# Antibody Fv design against the Planctomycetota ATP synthase epsilon chain

Target sequence: MAQSKGIELVVVTPERQVLSQTVHSVVIPAHDGELGVLPGRASLMCELGIGQLRYSDAAGEHRLFIDGGFAQVHQNSVAVLTTRALSSGEITDDLIRGEESAESGAAARPAAQRQLAHRRVSVMRALRPTRR

Starting Fv, numbered sequentially along each chain: VH: QVQLVQSGAEVKKPGSSVKVSCKAFGGSISDLYLSWVRQAPGQGLEWMGRIIPLIGITNYAQKFQGRVTLIADKSTNTAYMELSSLRSEDTAVYYCAGVLLGDSWTGLDIWGQGTMVTVSS VL: DIQMTQSPSSLSASVGDRVTITCRASQGISDFLAWYQQKPEKAPKSLIYAADTLQSGVPSRFSGSGSGTDFTLTISSLQPEDFATYYCQQLASVPRTFGGGTKVEIK

The two are predicted to dock like this:
């Protein structure tokens, strides 16, 4: 009968609500690894790392760059509150070059800050379509 | 089993505001996805907006952006819809409707009884 | 915004008839579609979710089908209590728009 389940996915930045959609699956980039949404789970607040939010609908799989933040997971409802959420098409060579410049400037800063800057560049490159 | 009970009918003058209440019984509004839907006399259903009280997120239909405010008051277990700058075409029955948040993908299965708001001079 | 086009806007049918109501979305919504029944001066009542799954307590003469953009509500044998207006609603994205409604008159 009902073979597909829906998940309410909301992605918010301080500037706007980036996404508000019913999707078939969600994987969030939790601070310590990827977390799939599990049916029937009690309310959960988790810290996000810098990584990919993945979700799927009838058109296929989609990915957003997530720049940390928090996620609230309540059964089939996921709210992602992040400072930035970017689609593959929003990640340009100029944006990556800007993040690479920030990474170089971070070399005079604590190792944790340098690690975060490197992570941002790495995740953005992974989301950018390749010519190959 | 959650039930939604709305405030009584209102008659308003153009340019004023209306605030319709929607009180939940048998459960917490923090567990709900809540939406407001209106129906002008003889017309169809019109989605106005939604609120997810647990996380405080609201969305409004573009037609109502800037005139509608959705509020959830967890301490009284009551949601509110406030519509400002009323016009005669805002005359309608206003419904609050909800579903358990984890089931929001299935639609709206808990409906208030509706509140008639009449806007006339 | 996703537009929901519902047809017909009204129909007349006899008790026992098979009634079909259609709903078309302006873009793909997977199976995230609900159907509602509304009787005069009453709040809507949920009938079907996920395009094809009956809500608890809904008679088996009601059925739904479709995925993507084209959806159908069917009443296999119309009963006198089925006089009502029927609405579809897409649940894929905000705003969660309704179809324009189909009024079913018995006779």
């Amino acid at each position: 009968m009902a073979q597909s389940k829906g998940i309410e996915l909301v992605v918010v930045t301080p500037e706007r609500q980036v996404l508000s959609q019913t999707v078939h699956s969600v994987v969030i980039p939790a601070h310590d690894g990827e977390l799939g949404v599990l049916p029937g789970r009690a309310s959960l607040m988790c810290e996000l790392g810098i990584g990919q939010l993945r979700y799927s609908d009838a058109a296929g799989e989609h990915r957003l760059f997530i720049d940390g933040g928090f996620a609230q997971v309540h059964q089939n409802s996921v709210a992602v509150l992040t400072t930035r959420a970017l689609s593959s098409g929003e990640i340009t060579d100029d944006l990556i070059r800007g993040e690479e410049s920030a990474e170089s400037g971070a070399a005079a800063r604590p190792a944790a800050q340098r690690q975060l800057a490197h992570r941002r560049v790495s995740v953005m490159r992974a989301l950018r379509p390749t010519r190959r | 089993q959650v039930q939604l009970v709305q405030s009584g009918a209102e008659v308003k003058k153009p340019g004023s505001s209306v605030k319709v209440s929607c009180k939940a019984f048998g459960g917490s509004i923090s567990d709900l996805y809540l939406s407001w839907v209106r129906q002008a006399p003889g017309q169809g259903l019109e989605w106005m907006g939604r609120i997810i009280p647990l996380i405080g997120i609201t969305n409004y239909a573009q037609k109502f952006q800037g005139r509608v405010t959705l509020i959830a008051d967890k301490s009284t277990n009551t949601a509110y819809m406030e519509l400002s700058s009323l016009r005669s075409e805002d005359t309608a029955v206003y419904y609050c409707a909800g579903v358990l948040l984890g089931d929001s993908w299935t639609g709206l299965d808990i409906w208030g009884q509706g509140t008639m708001v009449t806007v006339s001079s | 915004d996703i537009q929901m086009t519902q047809s017909p806007s009204s129909l007349s049918a006899s008790v026992g008839d098979r009634v079909t109501i259609t709903c078309r979305a302006s873009q793909g919504i997977s199976d995230f579609l609900a159907w509602y029944q509304q009787k005069p001066e009453k709040a809507p009542k949920s009938l079907i979710y996920a395009a094809d799954t009956l809500q608890s307590g809904v008679p088996s003469r009601f059925s739904g089908s479709g995925s993507g953009t084209d959806f159908t509500l069917t009443i296999s044998s119309l009963q006198p209590e089925d006089f009502a207006t029927y609405y579809c609603q897409q649940l894929a994205s905000v705003p969660r728009t309704f179809g324009g409604g189909t009024k079913v008159e018995i006779k």

All structures and binding changes here are computed predictions, unconfirmed by measurement.

## 1. Light-chain F32→T

Light-chain F32, in CDR-L1, rests against target G6, T22, V23 and H24. The F32→T variant's predicted engagement with the target fades sharply. No reliable pose emerges, perhaps because threonine cannot cover the ring's footprint.

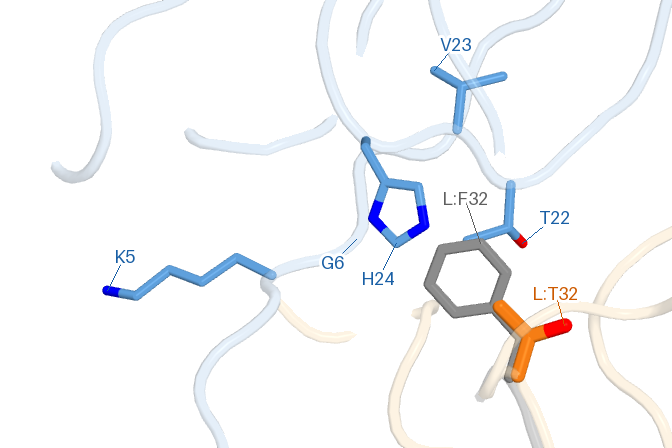
Light-chain F32→T overlaid on the earlier pose, with the old side chain gray, the new one orange and target G6, T22, V23 and H24 blue. Only one of the repeated predictions is pictured each time, with dashes for its possible hydrogen bonds; the description keeps to bonds found in a majority of the models.

## 2. Heavy-chain I52→L and G102→L

Heavy-chain I52 (CDR-H2) grazes target V10, and the G102 backbone (CDR-H3) hydrogen-bonds to target N76. Under these mutations, the interface is predicted to become weaker. L52 still only grazes V10, while L102 adds contact with target Q75. Heavy-chain I55 loses target A79 and heavy-chain S104 loses target E8, suggesting a shift that could stem from either mutation.

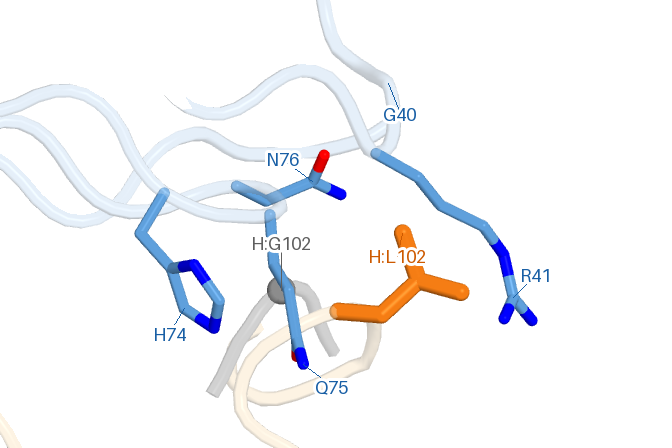
Heavy-chain G102→L near target H74, Q75 and N76.

## 3. Light-chain F32→S

Serine replaces the light-chain ring covering target G6 and T22 to H24. If you make F32→S, predicted binding goes far down. The model cannot place the Fv with confidence; a small hydroxyl side chain probably leaves the patch bare.

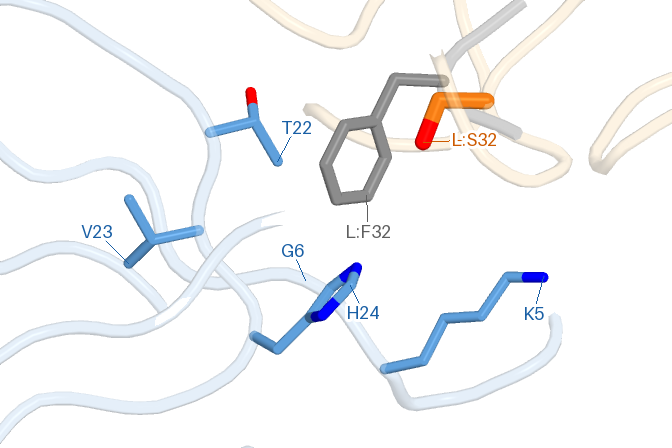
Light-chain F32→S beside target G6, T22, V23 and H24.

## 4. Light-chain F32→E

Glutamate replaces the same ring, again facing target G6 and T22 to H24. The variant's computed engagement falls steeply, with no dependable pose. Extra length apparently cannot replace a flat face, and burying a charge is costly.

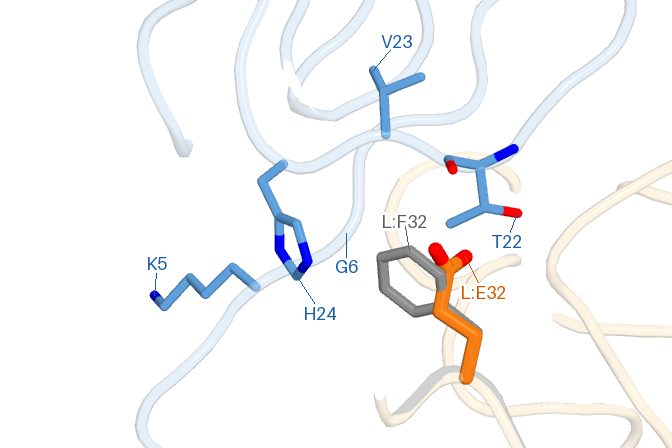
Light-chain F32→E overlaid on the earlier pose, near target G6, T22 and H24.

## 5. Light-chain L91→G

Light-chain L91, in CDR-L3, hydrogen-bonds to target T22 through its backbone. Under L91→G, the modelled interface becomes weaker and its pose uncertain. Glycine retains the bonding atoms, so leucine's side chain may serve to hold the loop in shape.

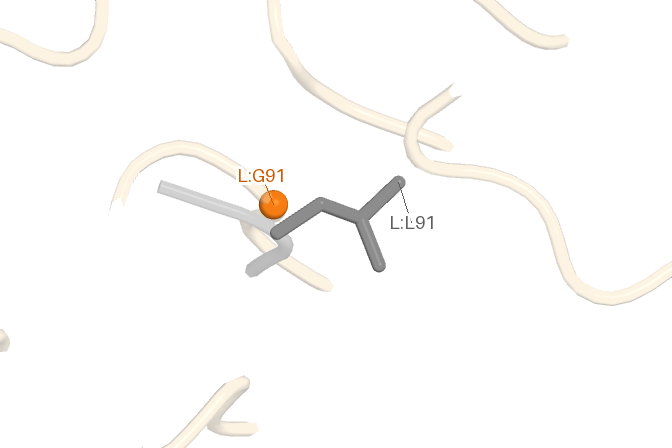
Light-chain L91→G, with no target residue close enough to draw.

## 6. Light-chain F32→W

Tryptophan replaces the light-chain phenylalanine lying on target G6 and T22 to H24. With F32→W, predicted binding goes up, and this becomes the current lead. W32 keeps that packing and hydrogen-bonds to the target S4 backbone. A broad aromatic face with an NH donor seems to suit the patch, since glycine leaves the main chain accessible. Elsewhere, heavy-chain Y33 and I57 gain packing on target E8 and V12, respectively, while heavy-chain R50 loses its E8 salt bridge.

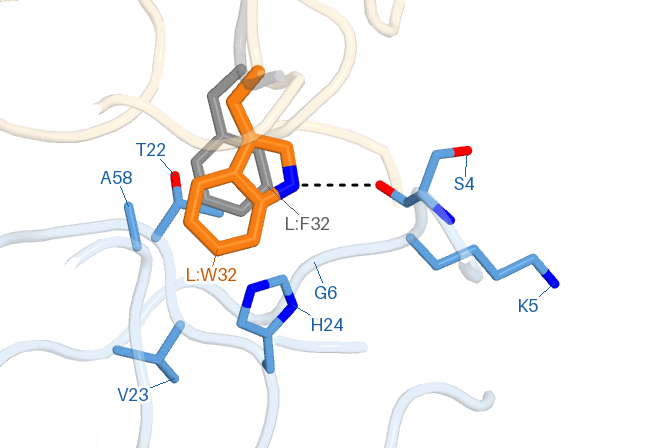
Light-chain F32→W with target S4, G6, T22, V23 and H24.

## 7. Heavy-chain I55→E and L101→S

Heavy-chain I55 (CDR-H2) now only brushes target Q72 and A79, while L101 (CDR-H3) packs against target S77. The variant's predicted engagement fades relative to the current lead. E55 stays peripheral, and S101 hydrogen-bonds to target Q75. Heavy-chain R50 regains its salt bridge, but lost nonpolar surface at either mutated site may outweigh these polar gains.

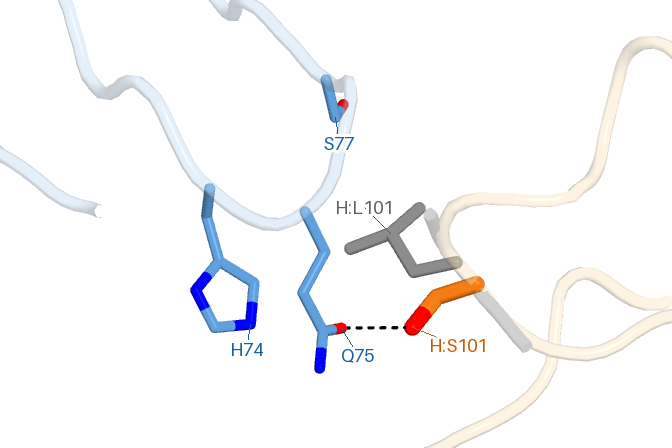
Heavy-chain L101→S near target H74, Q75 and S77.

## 8. Heavy-chain T58→N and light-chain S30→W

Heavy-chain T58 (CDR-H2) skims target Q17, and light-chain S30 (CDR-L1) sits against target A58. Under this pair, the interface is expected to weaken. N58 remains marginal, W30 adds packing on target H24, and heavy-chain L101 leaves target S77. These contacts do not clearly explain the decline.

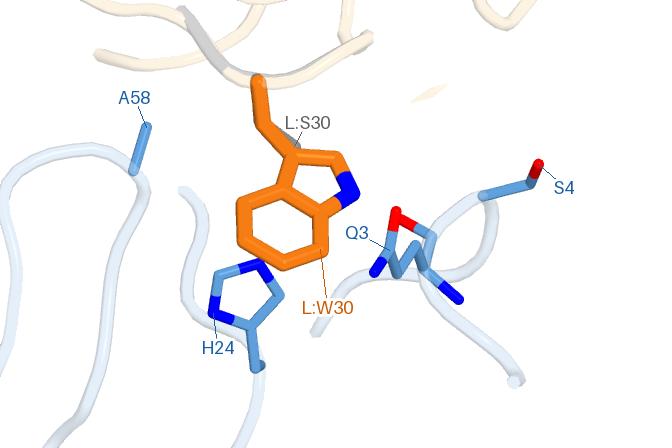
Light-chain S30→W near target S4, H24 and A58.

## 9. Heavy-chain W105→L and light-chain A92→Y

Heavy-chain W105 (CDR-H3) lies along target S4, K5 and G6, and light-chain A92 (CDR-L3) forms a backbone-to-backbone hydrogen bond with target T22. If you make both mutations, predicted binding drops heavily. No trustworthy pose remains. Leucine may cover too little of the loop, or tyrosine may crowd the backbone pairing.

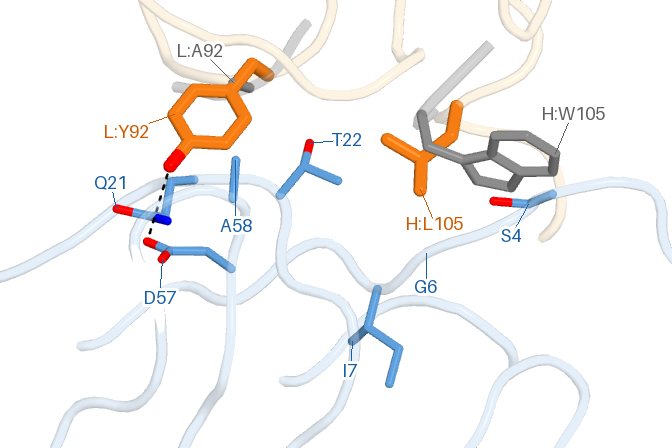
Heavy-chain W105→L and light-chain A92→Y near target S4, G6 and T22.

## 10. Heavy-chain N59→I and light-chain A92→N

Heavy-chain N59 (CDR-H2) touches target Q17, while light-chain A92 pairs with the target T22 backbone. The variant's modelled engagement fades greatly, leaving the pose unresolved. Position 92 may need to stay small, though losing the amide beside Q17 could also be responsible.

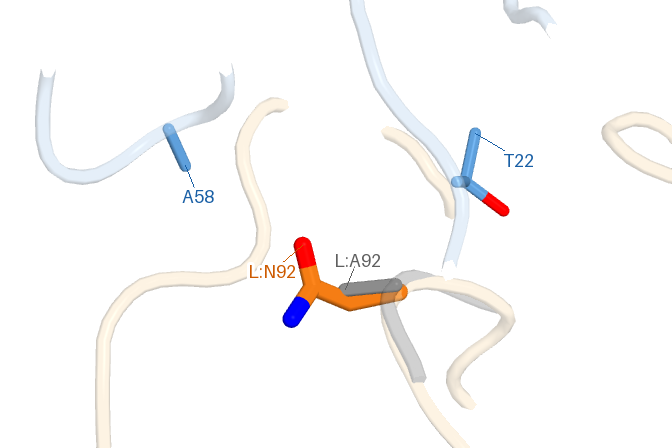
Light-chain A92→N beside target T22 and A58.

## 11. Heavy-chain I55→W

Heavy-chain I55 makes only glancing contact with target Q72 and A79. Under I55→W, the predicted interface becomes stronger, and the variant takes over as the current lead. W55 spreads across target Q72, S77, V78 and A79 and hydrogen-bonds to Q72. The indole probably spans a strand surface that isoleucine hardly reaches.

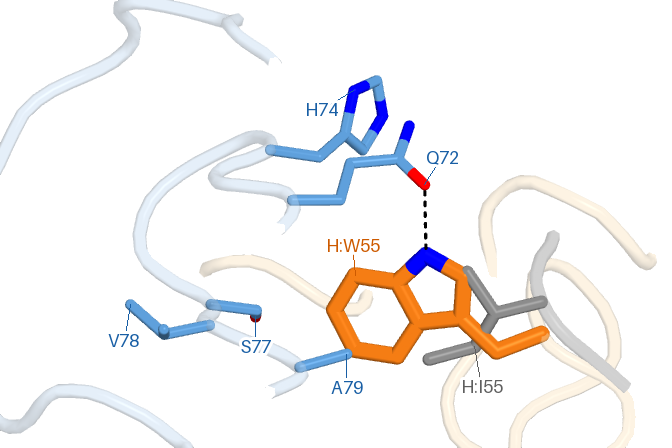
Heavy-chain I55→W with target Q72, S77, V78 and A79.

## 12. Heavy-chain W55→L and W105→K

Heavy-chain W55 covers target Q72 and S77 to A79, and W105 lies on target K5 and G6. With both mutations, computed binding goes far down. No pose is convincing. Two broad rings disappear, and the new lysine may repel K5, but their effects cannot be separated.

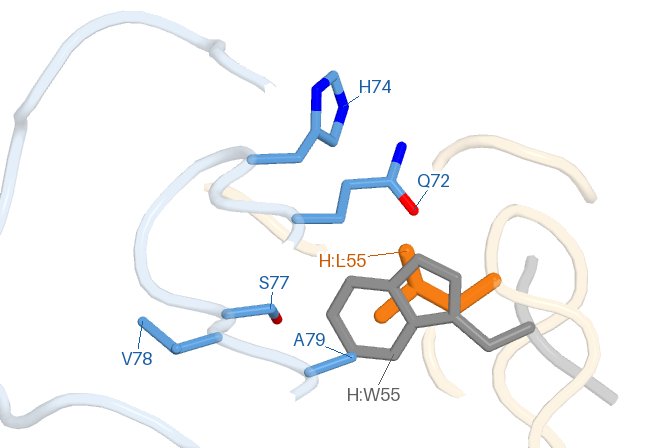
Heavy-chain W55→L near target Q72, S77 and A79.

## 13. Heavy-chain I52→A and light-chain S30→D

Heavy-chain I52 lightly contacts target E8 and V10, and light-chain S30 rests on target A58. The variant's engagement is predicted to fade. D30 adds a hydrogen bond to target H24, while A52 makes no lasting contact. Heavy-chain W55 and L101 each lose some packing, so I52 may brace its neighbors, although D30 could contribute.

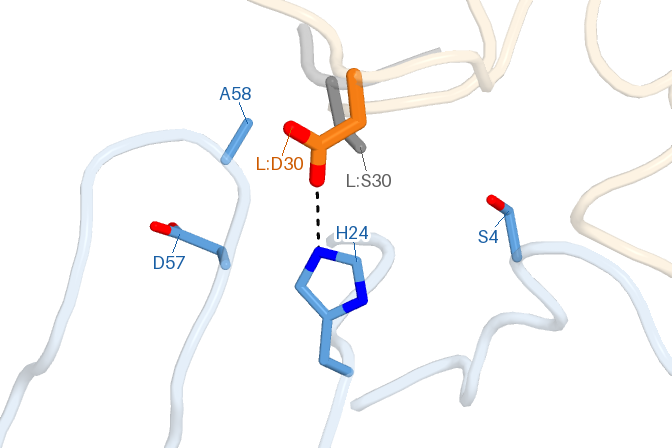
Light-chain S30→D near target H24, D57 and A58.

## 14. Heavy-chain Y33→K

Heavy-chain Y33, in CDR-H1, packs against target E8. Under Y33→K, the modelled interface becomes much weaker. K33 and heavy-chain R50 both form salt bridges with E8, while light-chain R96 loses its hydrogen bond to target T22. Crowding positive charges around one glutamate, already paired with R96, probably repays neither their desolvation nor the lost ring.

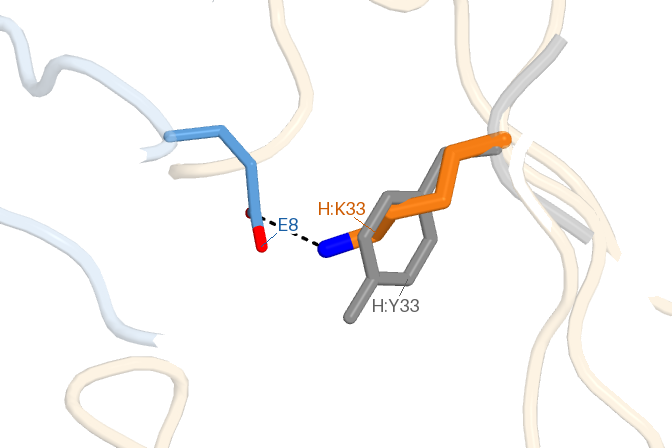
Heavy-chain Y33→K beside target E8.

## 15. Heavy-chain L54→F and I57→F

In CDR-H2, heavy-chain L54 contacts target H74, and I57 contacts target V10 and V12. If you make both mutations, predicted binding goes up, giving a new current lead. F54 extends to target Q72 and F57 to target A79, while heavy-chain D31 gains a hydrogen bond to target Q75. The rings flanking W55 likely cover the strands more fully, though neither is tested alone.

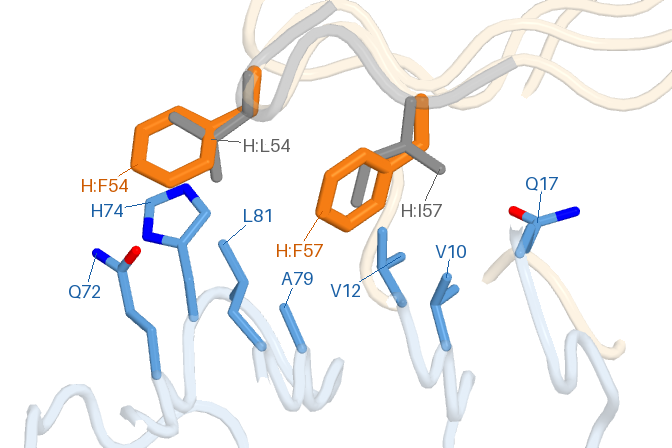
Heavy-chain L54→F and I57→F with target V10, V12, Q72, H74 and A79.

## The best design

The best design carries light-chain F32→W and heavy-chain L54→F, I55→W and I57→F. It has a confidently modelled interface and is predicted to bind far better than the starting Fv.

Final sequence: VH: QVQLVQSGAEVKKPGSSVKVSCKAFGGSISDLYLSWVRQAPGQGLEWMGRIIPFWGFTNYAQKFQGRVTLIADKSTNTAYMELSSLRSEDTAVYYCAGVLLGDSWTGLDIWGQGTMVTVSS VL: DIQMTQSPSSLSASVGDRVTITCRASQGISDWLAWYQQKPEKAPKSLIYAADTLQSGVPSRFSGSGSGTDFTLTISSLQPEDFATYYCQQLASVPRTFGGGTKVEIK

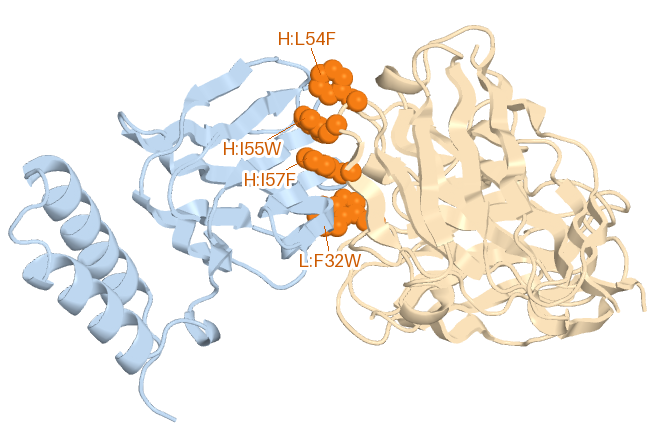
The whole complex, with the target pale blue, the Fv pale orange and the mutated side chains as orange spheres.

## What this target wants

The predictions favor broad aromatic side chains on two surfaces. Light-chain W32 covers target G6 and T22 to H24, while heavy-chain F54, W55 and F57 cover target V10, V12, Q72, H74, S77 and A79. Both tryptophans also make hydrogen bonds.

They also favor keeping heavy-chain Y33 and light-chain R96 at target E8, and light-chain L91 for its backbone bond to target T22. Heavy-chain W105 on target K5 and G6, and a small light-chain residue 92, look worth retaining, though that evidence comes only from paired mutations.

The models disfavor small or acidic residues at light-chain 32, glycine at light-chain 91 and lysine at heavy-chain 33. Extra hydrogen bonds or salt bridges do not improve predicted binding in these steps when packing is given up for them.